# Mutations in a nanobody designed against a bacterial DUF814 domain-containing protein

Target, a bacterial DUF814 domain-containing protein: MRDSSNGFTESNRQAEARRVALTDSKPRIVVYELPGEWTLLVGATDVDNDYLSTTLVERDDWWFHADGAPGSHVILRSKPGERPGRETLRQAAAVAAYHSKARTAGTVRVYCTRGRYVRKPHGAETGTVEVSKGTVMKVRPDKNFAIRLSPKAKLEAPQRVNHN

Starting nanobody, numbered sequentially like the target: QVQLQESGGGLVQAGGSLRLSCAASGSLKNFLFMGWYRQAPGKEREFVAAIVIGGNTEYADSVKGRFTISRDNAKNTVYLQMNSLKPEDTAVYYCAVVSLQVNGFDYWGQGTQVTVSS

A model of the two together, with the target as the first chain:
């Protein structure tokens, strides 16, 4: 199944004057922590989505994208020896719905698969990957349960103990 | 296991420059962010600059335009170029890494002193 996530470039003519000098060539990945200390990685642009889905994704991660609408690629990072429960997967999907063009809908279809089934075909456009073996979840767009992580916020949060 | 070693601190006149280095020993794979924090006497530790997963950079407002963080992946080293130094920049500078591993282990260096005289 092919996912078309390149919709933000579709003729937004009023934004052209604002695009000058705001382009950053490095990937921008938004990082959330979900309940249960799960890490969620979210791409902001087509370049970020490519980087996330070809370089950052690991074979046992869960990959999410709004089905049939442009949006971010989203990775729930796997934990060794632990499988996320249904609610954790729903939360990851809800964040993916929030980071999509369908975010104002009441319910959004979100495709979910494992990182091993995400491939960048030869010659594919930036931000486009092929996916397989997934399922579709219906979720409300939401991120209220997610904590955005940043270097400053980490200093202000309770420190985790080093287990050396 | 990861150990961090800072270097490049020292005494410098206001308006001068220093370059701090943070070499990581051991296996450092995926990280959420890696960067610099500082603590002046009698003050709380504060964020200075970091490289976030994906390669983007973030800076504290007090150092924007004067400090530049960069990374040499081949040497597993992060740098902080500090220009236009002010006496207010006087502090012990710490390198820190937040891992993308289970449990989110944090690794801190031992710190390097930067002293800016007027």
């Amino acid at each position: 199944m092919r996912d078309s996530s390149n919709g933000f470039t579709e003729s937004n003519r009023q934004a052209e004057a604002r695009r000058v000098a705001l382009t950053d060539s490095k990937p921008r990945i938004v990082v959330y922590e979900l309940p249960g200390e799960w890490t969620l990685l979210v791409g902001a642009t087509d370049v970020d989505n490519d980087y996330l889905s070809t370089t950052l994704v690991e074979r046992d991660d869960w990959w999410f994208h709004a089905d049939g609408a442009p949006g971010s690629h989203v990775i729930l990072r796997s934990k060794p020896g632990e499988r996320p429960g249904r609610e954790t997967l729903r939360q990851a999907a809800a964040v993916a719905a929030y980071h999509s063009k369908a975010r104002t809908a009441g319910t959004v279809r979100v495709y979910c698969t494992r990182g091993r089934y995400v491939r960048k075909p030869h010659g594919a456009e930036t931000g486009t990957v092929e996916v397989s073996k997934g399922t579709v979840m219906k979720v409300r767009p939401d991120k209220n349960f997610a904590i955005r992580l940043s270097p400053k916020a980490k200093l202000e949060a309770p420190q985790r103990v080093n287990h050396n | 296991q990861v150990q961090l070693q800072e270097s490049g601190g020292g005494l410098v006149q206001a308006g001068g420059s220093l370059r701090l280095s943070c070499a990581a020993s051991g296996s450092l794979k995926n990280f959420l962010f890696m960067g610099w924090y500082r603590q002046a006497p009698g003050k709380e530790r504060e964020f200075v600059a970091a490289i976030v997963i994906g390669g983007n950079t973030e800076y504290a407002d007090s150092v924007k335009g004067r400090f530049t963080i960069s990374r040499d992946n081949a040497k597993n080293t992060v740098y902080l170029q500090m220009n236009s130094l002010k006496p207010e920049d006087t502090a012990v500078y710490y390198c820190a890494v937040v891992s993308l591993q289970v449990n989110g282990f944090d690794y801190w260096g031992q710190g390097t002193q930067v002293t800016v005289s007027s």

Every structure and binding outcome described here was computed rather than measured.

## F33→E/G55→D

F33→E/G55→D was predicted to diminish binding greatly relative to the starting design. In CDR1, F33 had rested against target S150, P151 and K154, while G55 in CDR2 had grazed target K26 and P27. The variant could not be placed reliably on the target. Replacing an aromatic ring with a carboxylate beside P151 may have been costly, although the two mutations were not separated.

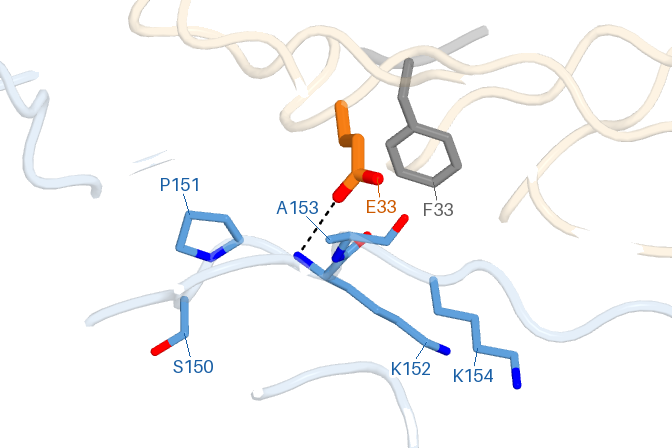
F33→E beside target S150, P151 and K154, with the old side chain in gray, the new one in orange and target residues in blue. In every panel, a dashed line is a polar contact in that particular model; the description keeps to bonds found in a majority of the models.

## I53→L/G54→D

The CDR2 variant I53→L/G54→D scored far below the starting design. I53 had contacted a hydrophobic group of target residues, I29, L41 and L56. In a shifted pose, leucine retained only L56 of these and made a backbone hydrogen bond to target Y51. D54 hydrogen-bonded to the backbone of target I29 but lay near target D48. Reduced packing and charge repulsion may have outweighed the new hydrogen bonds.

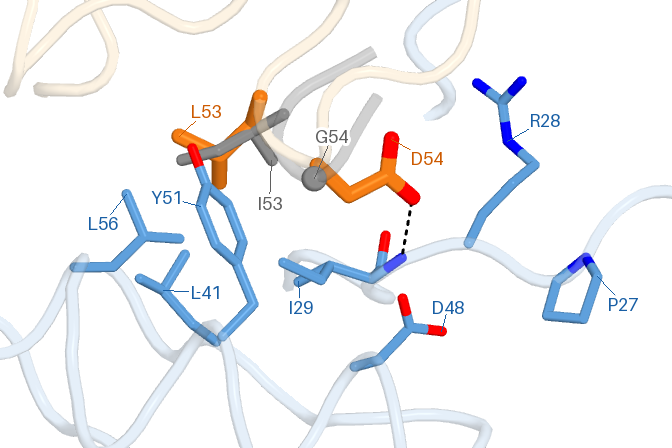
I53→L/G54→D among target I29, L41, D48, Y51 and L56.

## G104→D/D106→T

G104→D/D106→T, in CDR3, was predicted to be neutral, and the starting design was retained. D104 formed a salt bridge with target R160, which glycine had only brushed, while T106 gave up the aspartate's salt bridge to target K154. One ion pair was exchanged for another, and their effects may have cancelled.

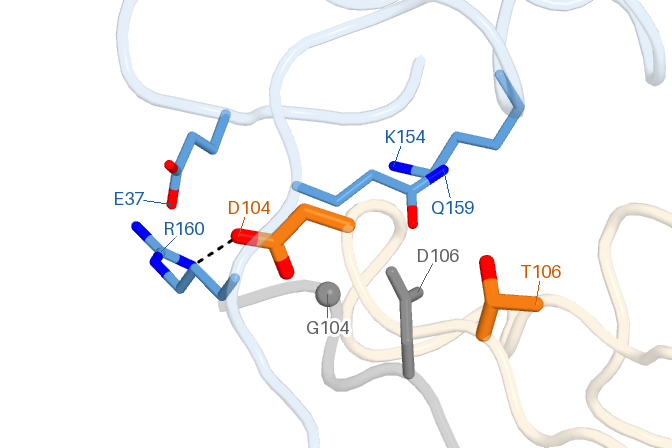
G104→D/D106→T with target K154 and R160.

## A50→P/V102→F

A50→P/V102→F produced a large predicted loss against the starting design. A50 in CDR2 had touched target P151, and V102 in CDR3 had lain against target K79 and P80. No dependable pose emerged. Proline removes a backbone hydrogen-bond donor and may have distorted the strand facing P151, though the added bulk of F102 could also have contributed.

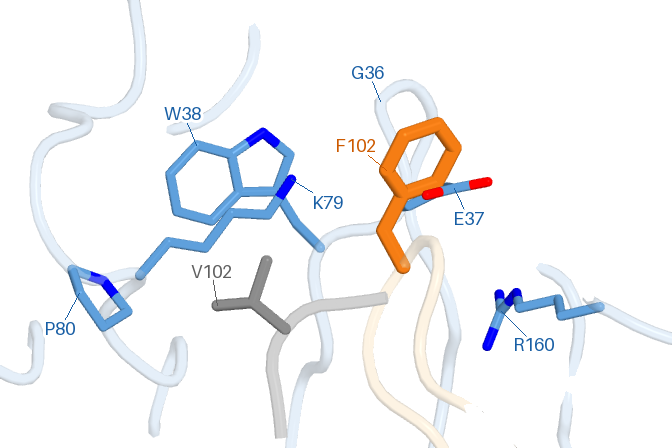
V102→F near target K79 and P80, with the variant laid onto the earlier design's pose.

## G55→F/E58→Y

G55→F/E58→Y, both in CDR2, scored below the starting design. F55 packed against target P27 and Y51, and Y58 kept the glutamate's contact with target P151. The nanobody shifted, however, separating its A50 from target P151 and its framework F47 from target K152. The added aromatic surface apparently did not compensate for the altered fit on this helix.

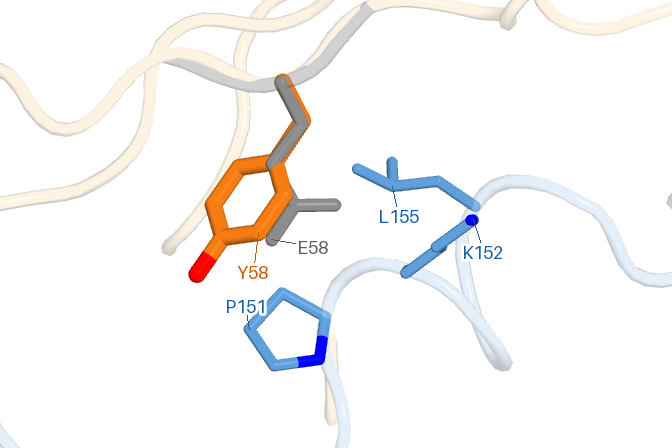
E58→Y beside target P151, K152 and L155, with the old binder laid onto the new pose.

## F33→V/Q101→N

F33→V/Q101→N was predicted to boost binding over the starting design and became the best design so far. V33 kept the contacts with target P151 and K154 and exchanged S150 for L155. In CDR3, N101 lightly touched target E58, whereas glutamine had lacked a stable partner.

The pose moved: nanobody L32 reached target K154, V52 reached target V31, and framework Y37 hydrogen-bonded to target E156, while I53 left target L41. A smaller hydrophobic residue at position 33 may have let the helix seat better, but neither mutation was tested alone.

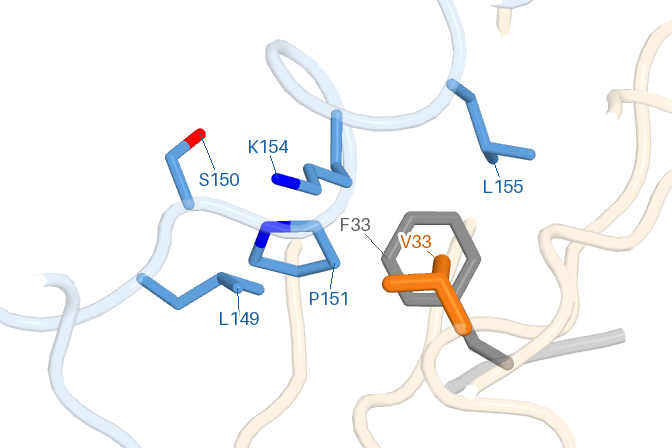
F33→V against target P151, K154 and L155.

## G54→K/V98→Y

Added to F33→V/Q101→N, G54→K/V98→Y was predicted to be strongly deleterious. G54 had formed a backbone-to-backbone hydrogen bond with target I29, and V98 in CDR3 had packed against target K154 and L155. The variant had no well-defined pose. A side chain at position 54 may have obstructed the close backbone approach, or tyrosine may have crowded the helix.

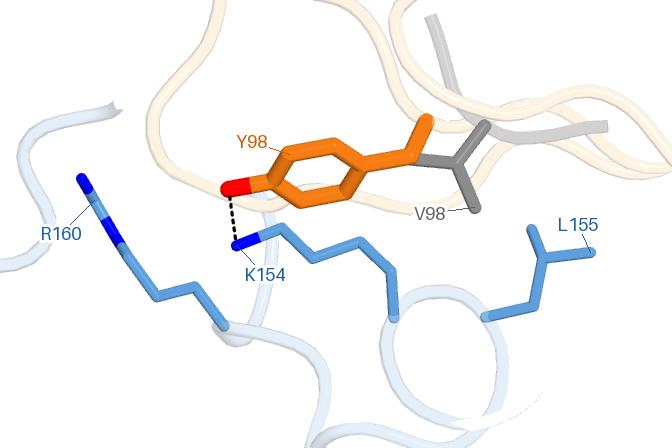
V98→Y near target K154, L155 and R160.

## G35→E/D106→E

G35→E/D106→E scored far below the best design so far. G35 in CDR1 had just reached target L155, and D106 had lain against target R160. The new complex could not be modelled with confidence. Since D106→E preserved the charge, the likelier cause was a charged side chain forced into the space beside hydrophobic L155.

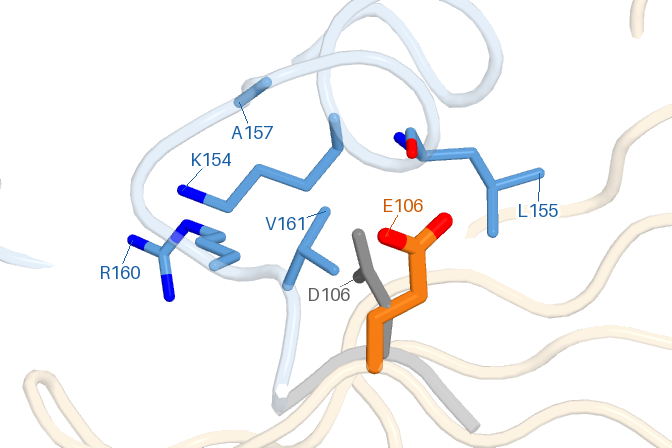
D106→E near target K154 and R160, with the variant laid onto the earlier design's pose.

## I53→T/N101→G

A large predicted loss relative to the best design so far followed I53→T/N101→G. I53 had packed on target L56, whereas N101 had only skimmed target E58. No reliable pose was obtained. Threonine keeps isoleucine's branching but offers less hydrophobic surface to L56, and glycine may additionally have loosened CDR3.

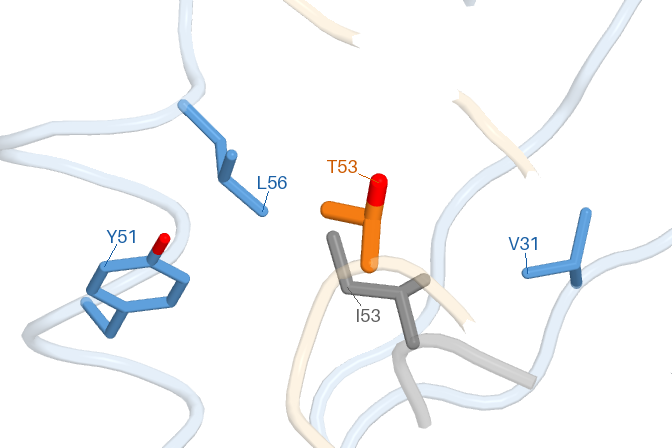
I53→T near target V31, Y51 and L56.

## I51→F/N56→R

I51→F/N56→R, in CDR2, was predicted to diminish binding sharply against the best design so far. Both original residues had been marginal neighbors of target P151. F51 made no lasting contact, and R56 lay against target K26 and R28, close to the latter's positive charge. As the pose shifted, V33 lost target K154 and Y37 lost its hydrogen bond to target E156. Repulsion or a disturbed CDR2 could have caused the movement.

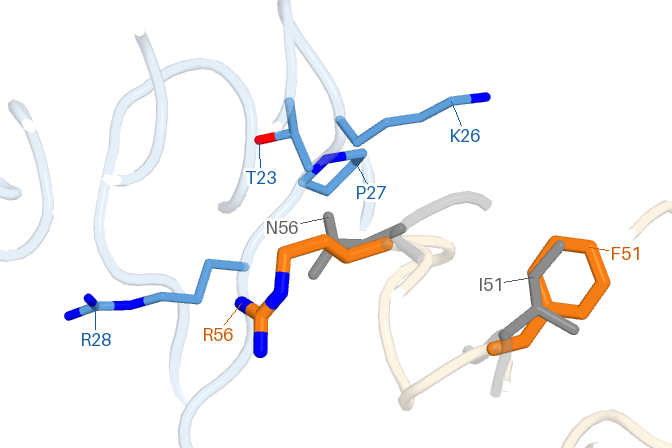
N56→R/I51→F with target K26, P27 and R28, the old binder laid onto the new pose.

## G54→Y/N101→R

G54→Y/N101→R also scored far below the best design so far. It replaced the glycine bonded to the backbone of target I29 and the asparagine bordering target E58. Arginine could in principle have paired with that glutamate, but no credible pose was found. Aspartate, lysine and tyrosine at position 54 had now all accompanied large predicted losses, suggesting a need for glycine's small size or flexibility.

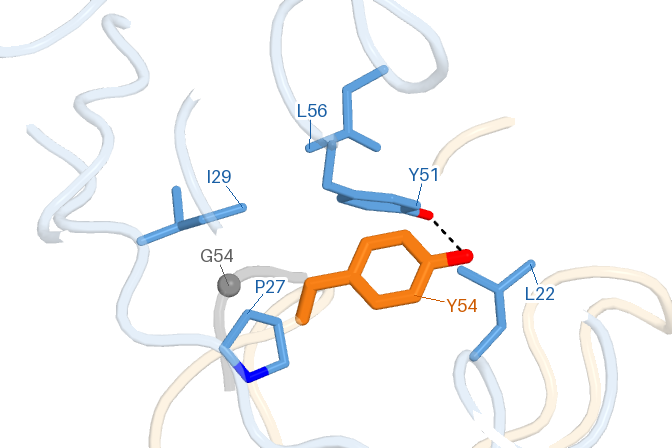
G54→Y near target P27, I29 and Y51.

## V98→Q/D106→Y

V98→Q/D106→Y was predicted to be neutral and did not replace the best design so far. Q98 kept valine's contact with target K154 but lost L155. Y106 left target R160, packed on L155 and Q159, and hydrogen-bonded to the backbone of K154, while nanobody Y37 lost its packing on target E156. Tyrosine may have covered the part of L155 that valine had vacated.

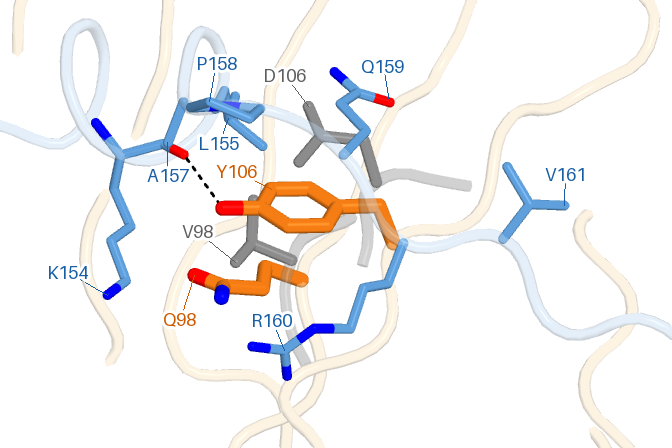
V98→Q/D106→Y with target K154, L155, Q159 and R160.

## G55→L/Y107→H

G55→L/Y107→H was predicted to be highly deleterious compared with the best design so far. L55 packed against target Y51, where glycine had grazed target P27; CDR3 position 107 had no steady partner before or after. The nanobody moved, losing hydrogen bonds from Y37 to target E156 and from its E58 to the backbone of target K152. As with phenylalanine, a side chain at position 55 may have gained local contact at the expense of the overall fit.

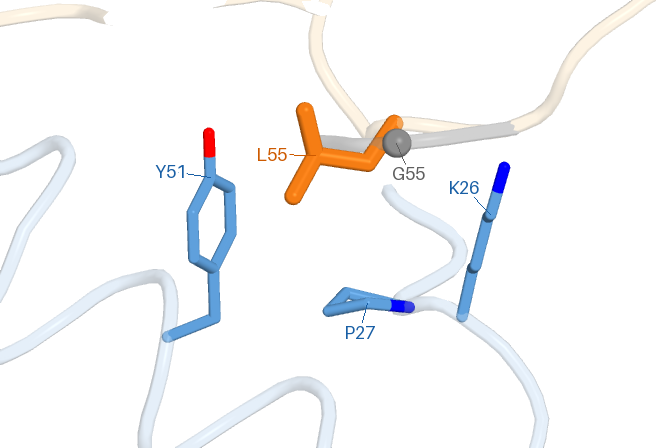
G55→L near target K26, P27 and Y51, with the old binder laid onto the new pose.

## S99→P/V102→R

The CDR3 variant S99→P/V102→R gave a predicted gain over F33→V/Q101→N and was carried forward with those mutations. Position 99 made no stable target contact as either residue. R102 gave up valine's packing on target K79 and P80, and nanobody Y37 lost its packing on target E156. The contacts therefore did not explain the gain. Proline may have stiffened the loop in a useful shape, or arginine may have suited an exposed position.

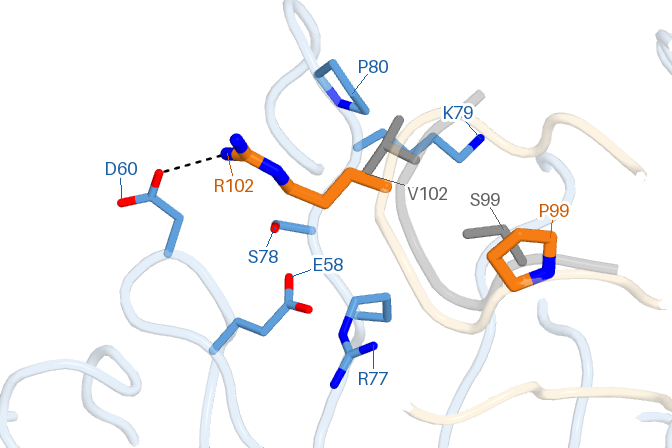
S99→P/V102→R with target R77, K79 and P80.

## I53→S/V97→A

I53→S/V97→A scored far below the new best design so far. I53 had contacted target L56, and V97, at the base of CDR3, had lightly touched target L155. The variant yielded no trustworthy pose. Both mutations removed hydrophobic bulk. Together with the leucine and threonine variants, this suggested that isoleucine's shape mattered at position 53, as well as its hydrophobicity.

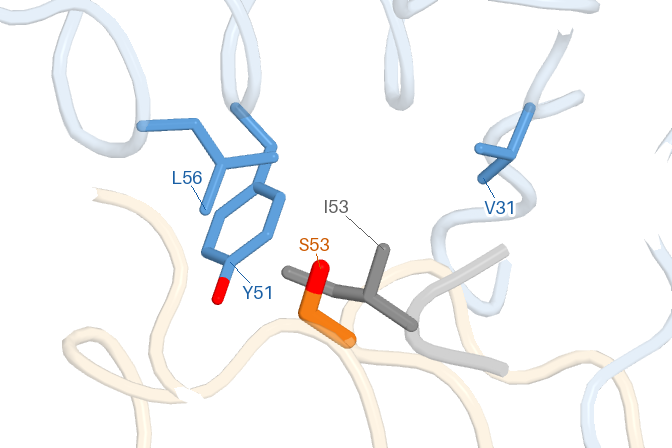
I53→S near target V31, Y51 and L56.

## G35→A/I51→T

G35→A/I51→T was predicted to diminish binding greatly relative to the best design so far. G35 and I51 had made faint contact with target L155 and P151, respectively, and neither replacement held a steady contact. In the shifted pose, nanobody L32 lost target L149 and K154, and N30 lost target L56. Even a methyl group at position 35 may have been too much, or I51 may have been needed to support CDR2.

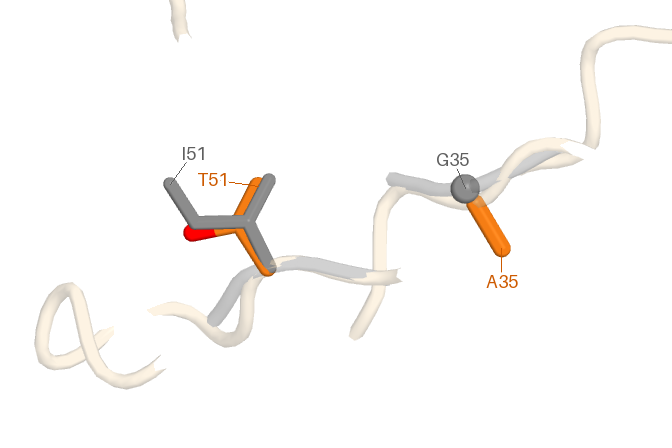
G35→A/I51→T, with the old binder laid onto the new pose and no target residue close enough to be drawn.

## The final design and what the predictions favor

The best design overall carried F33→V/S99→P/Q101→N/V102→R. It scored far above the starting design, and its interface was predicted with confidence.

Final nanobody: QVQLQESGGGLVQAGGSLRLSCAASGSLKNFLVMGWYRQAPGKEREFVAAIVIGGNTEYADSVKGRFTISRDNAKNTVYLQMNSLKPEDTAVYYCAVVPLNRNGFDYWGQGTQVTVSS

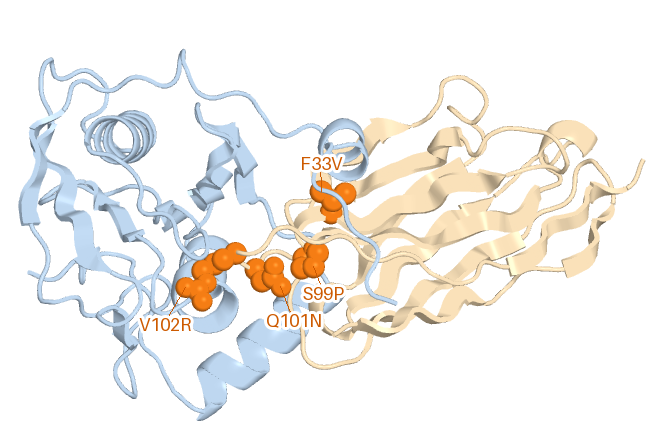
The final complex, with the target in pale blue, the nanobody in pale orange and side chains that differ from the start as orange spheres.

The predictions favored a close, largely hydrophobic fit around the target helix from P151 to E156. Small or medium nonpolar side chains at nanobody positions 33, 50, 52 and 98 covered P151, K154 and L155, flanked by L32 and the framework aromatics Y37 and F47. Two hydrogen-bonding side chains edged this patch: Y37 bonded to target E156, and nanobody E58 to target S150 and the backbone of K152. At a second patch, nanobody N30, I53 and L100 met target L56, with L100 also reaching L41 and R77. Nanobody F105 rested on target V161.

The predictions also favored keeping glycine at nanobody positions 35, 54 and 55 and isoleucine at 51 and 53. Every variant altering one of these lost ground, although each carried a second mutation. Charges buried against P151 or L155, and like charges near target R28 or D48, appeared best avoided. CDR3 offered more freedom, accommodating proline at 99, arginine at 102 and some changes at 98, 104 and 106. Added local contacts brought no predicted benefit in variants that loosened the hold on the helix.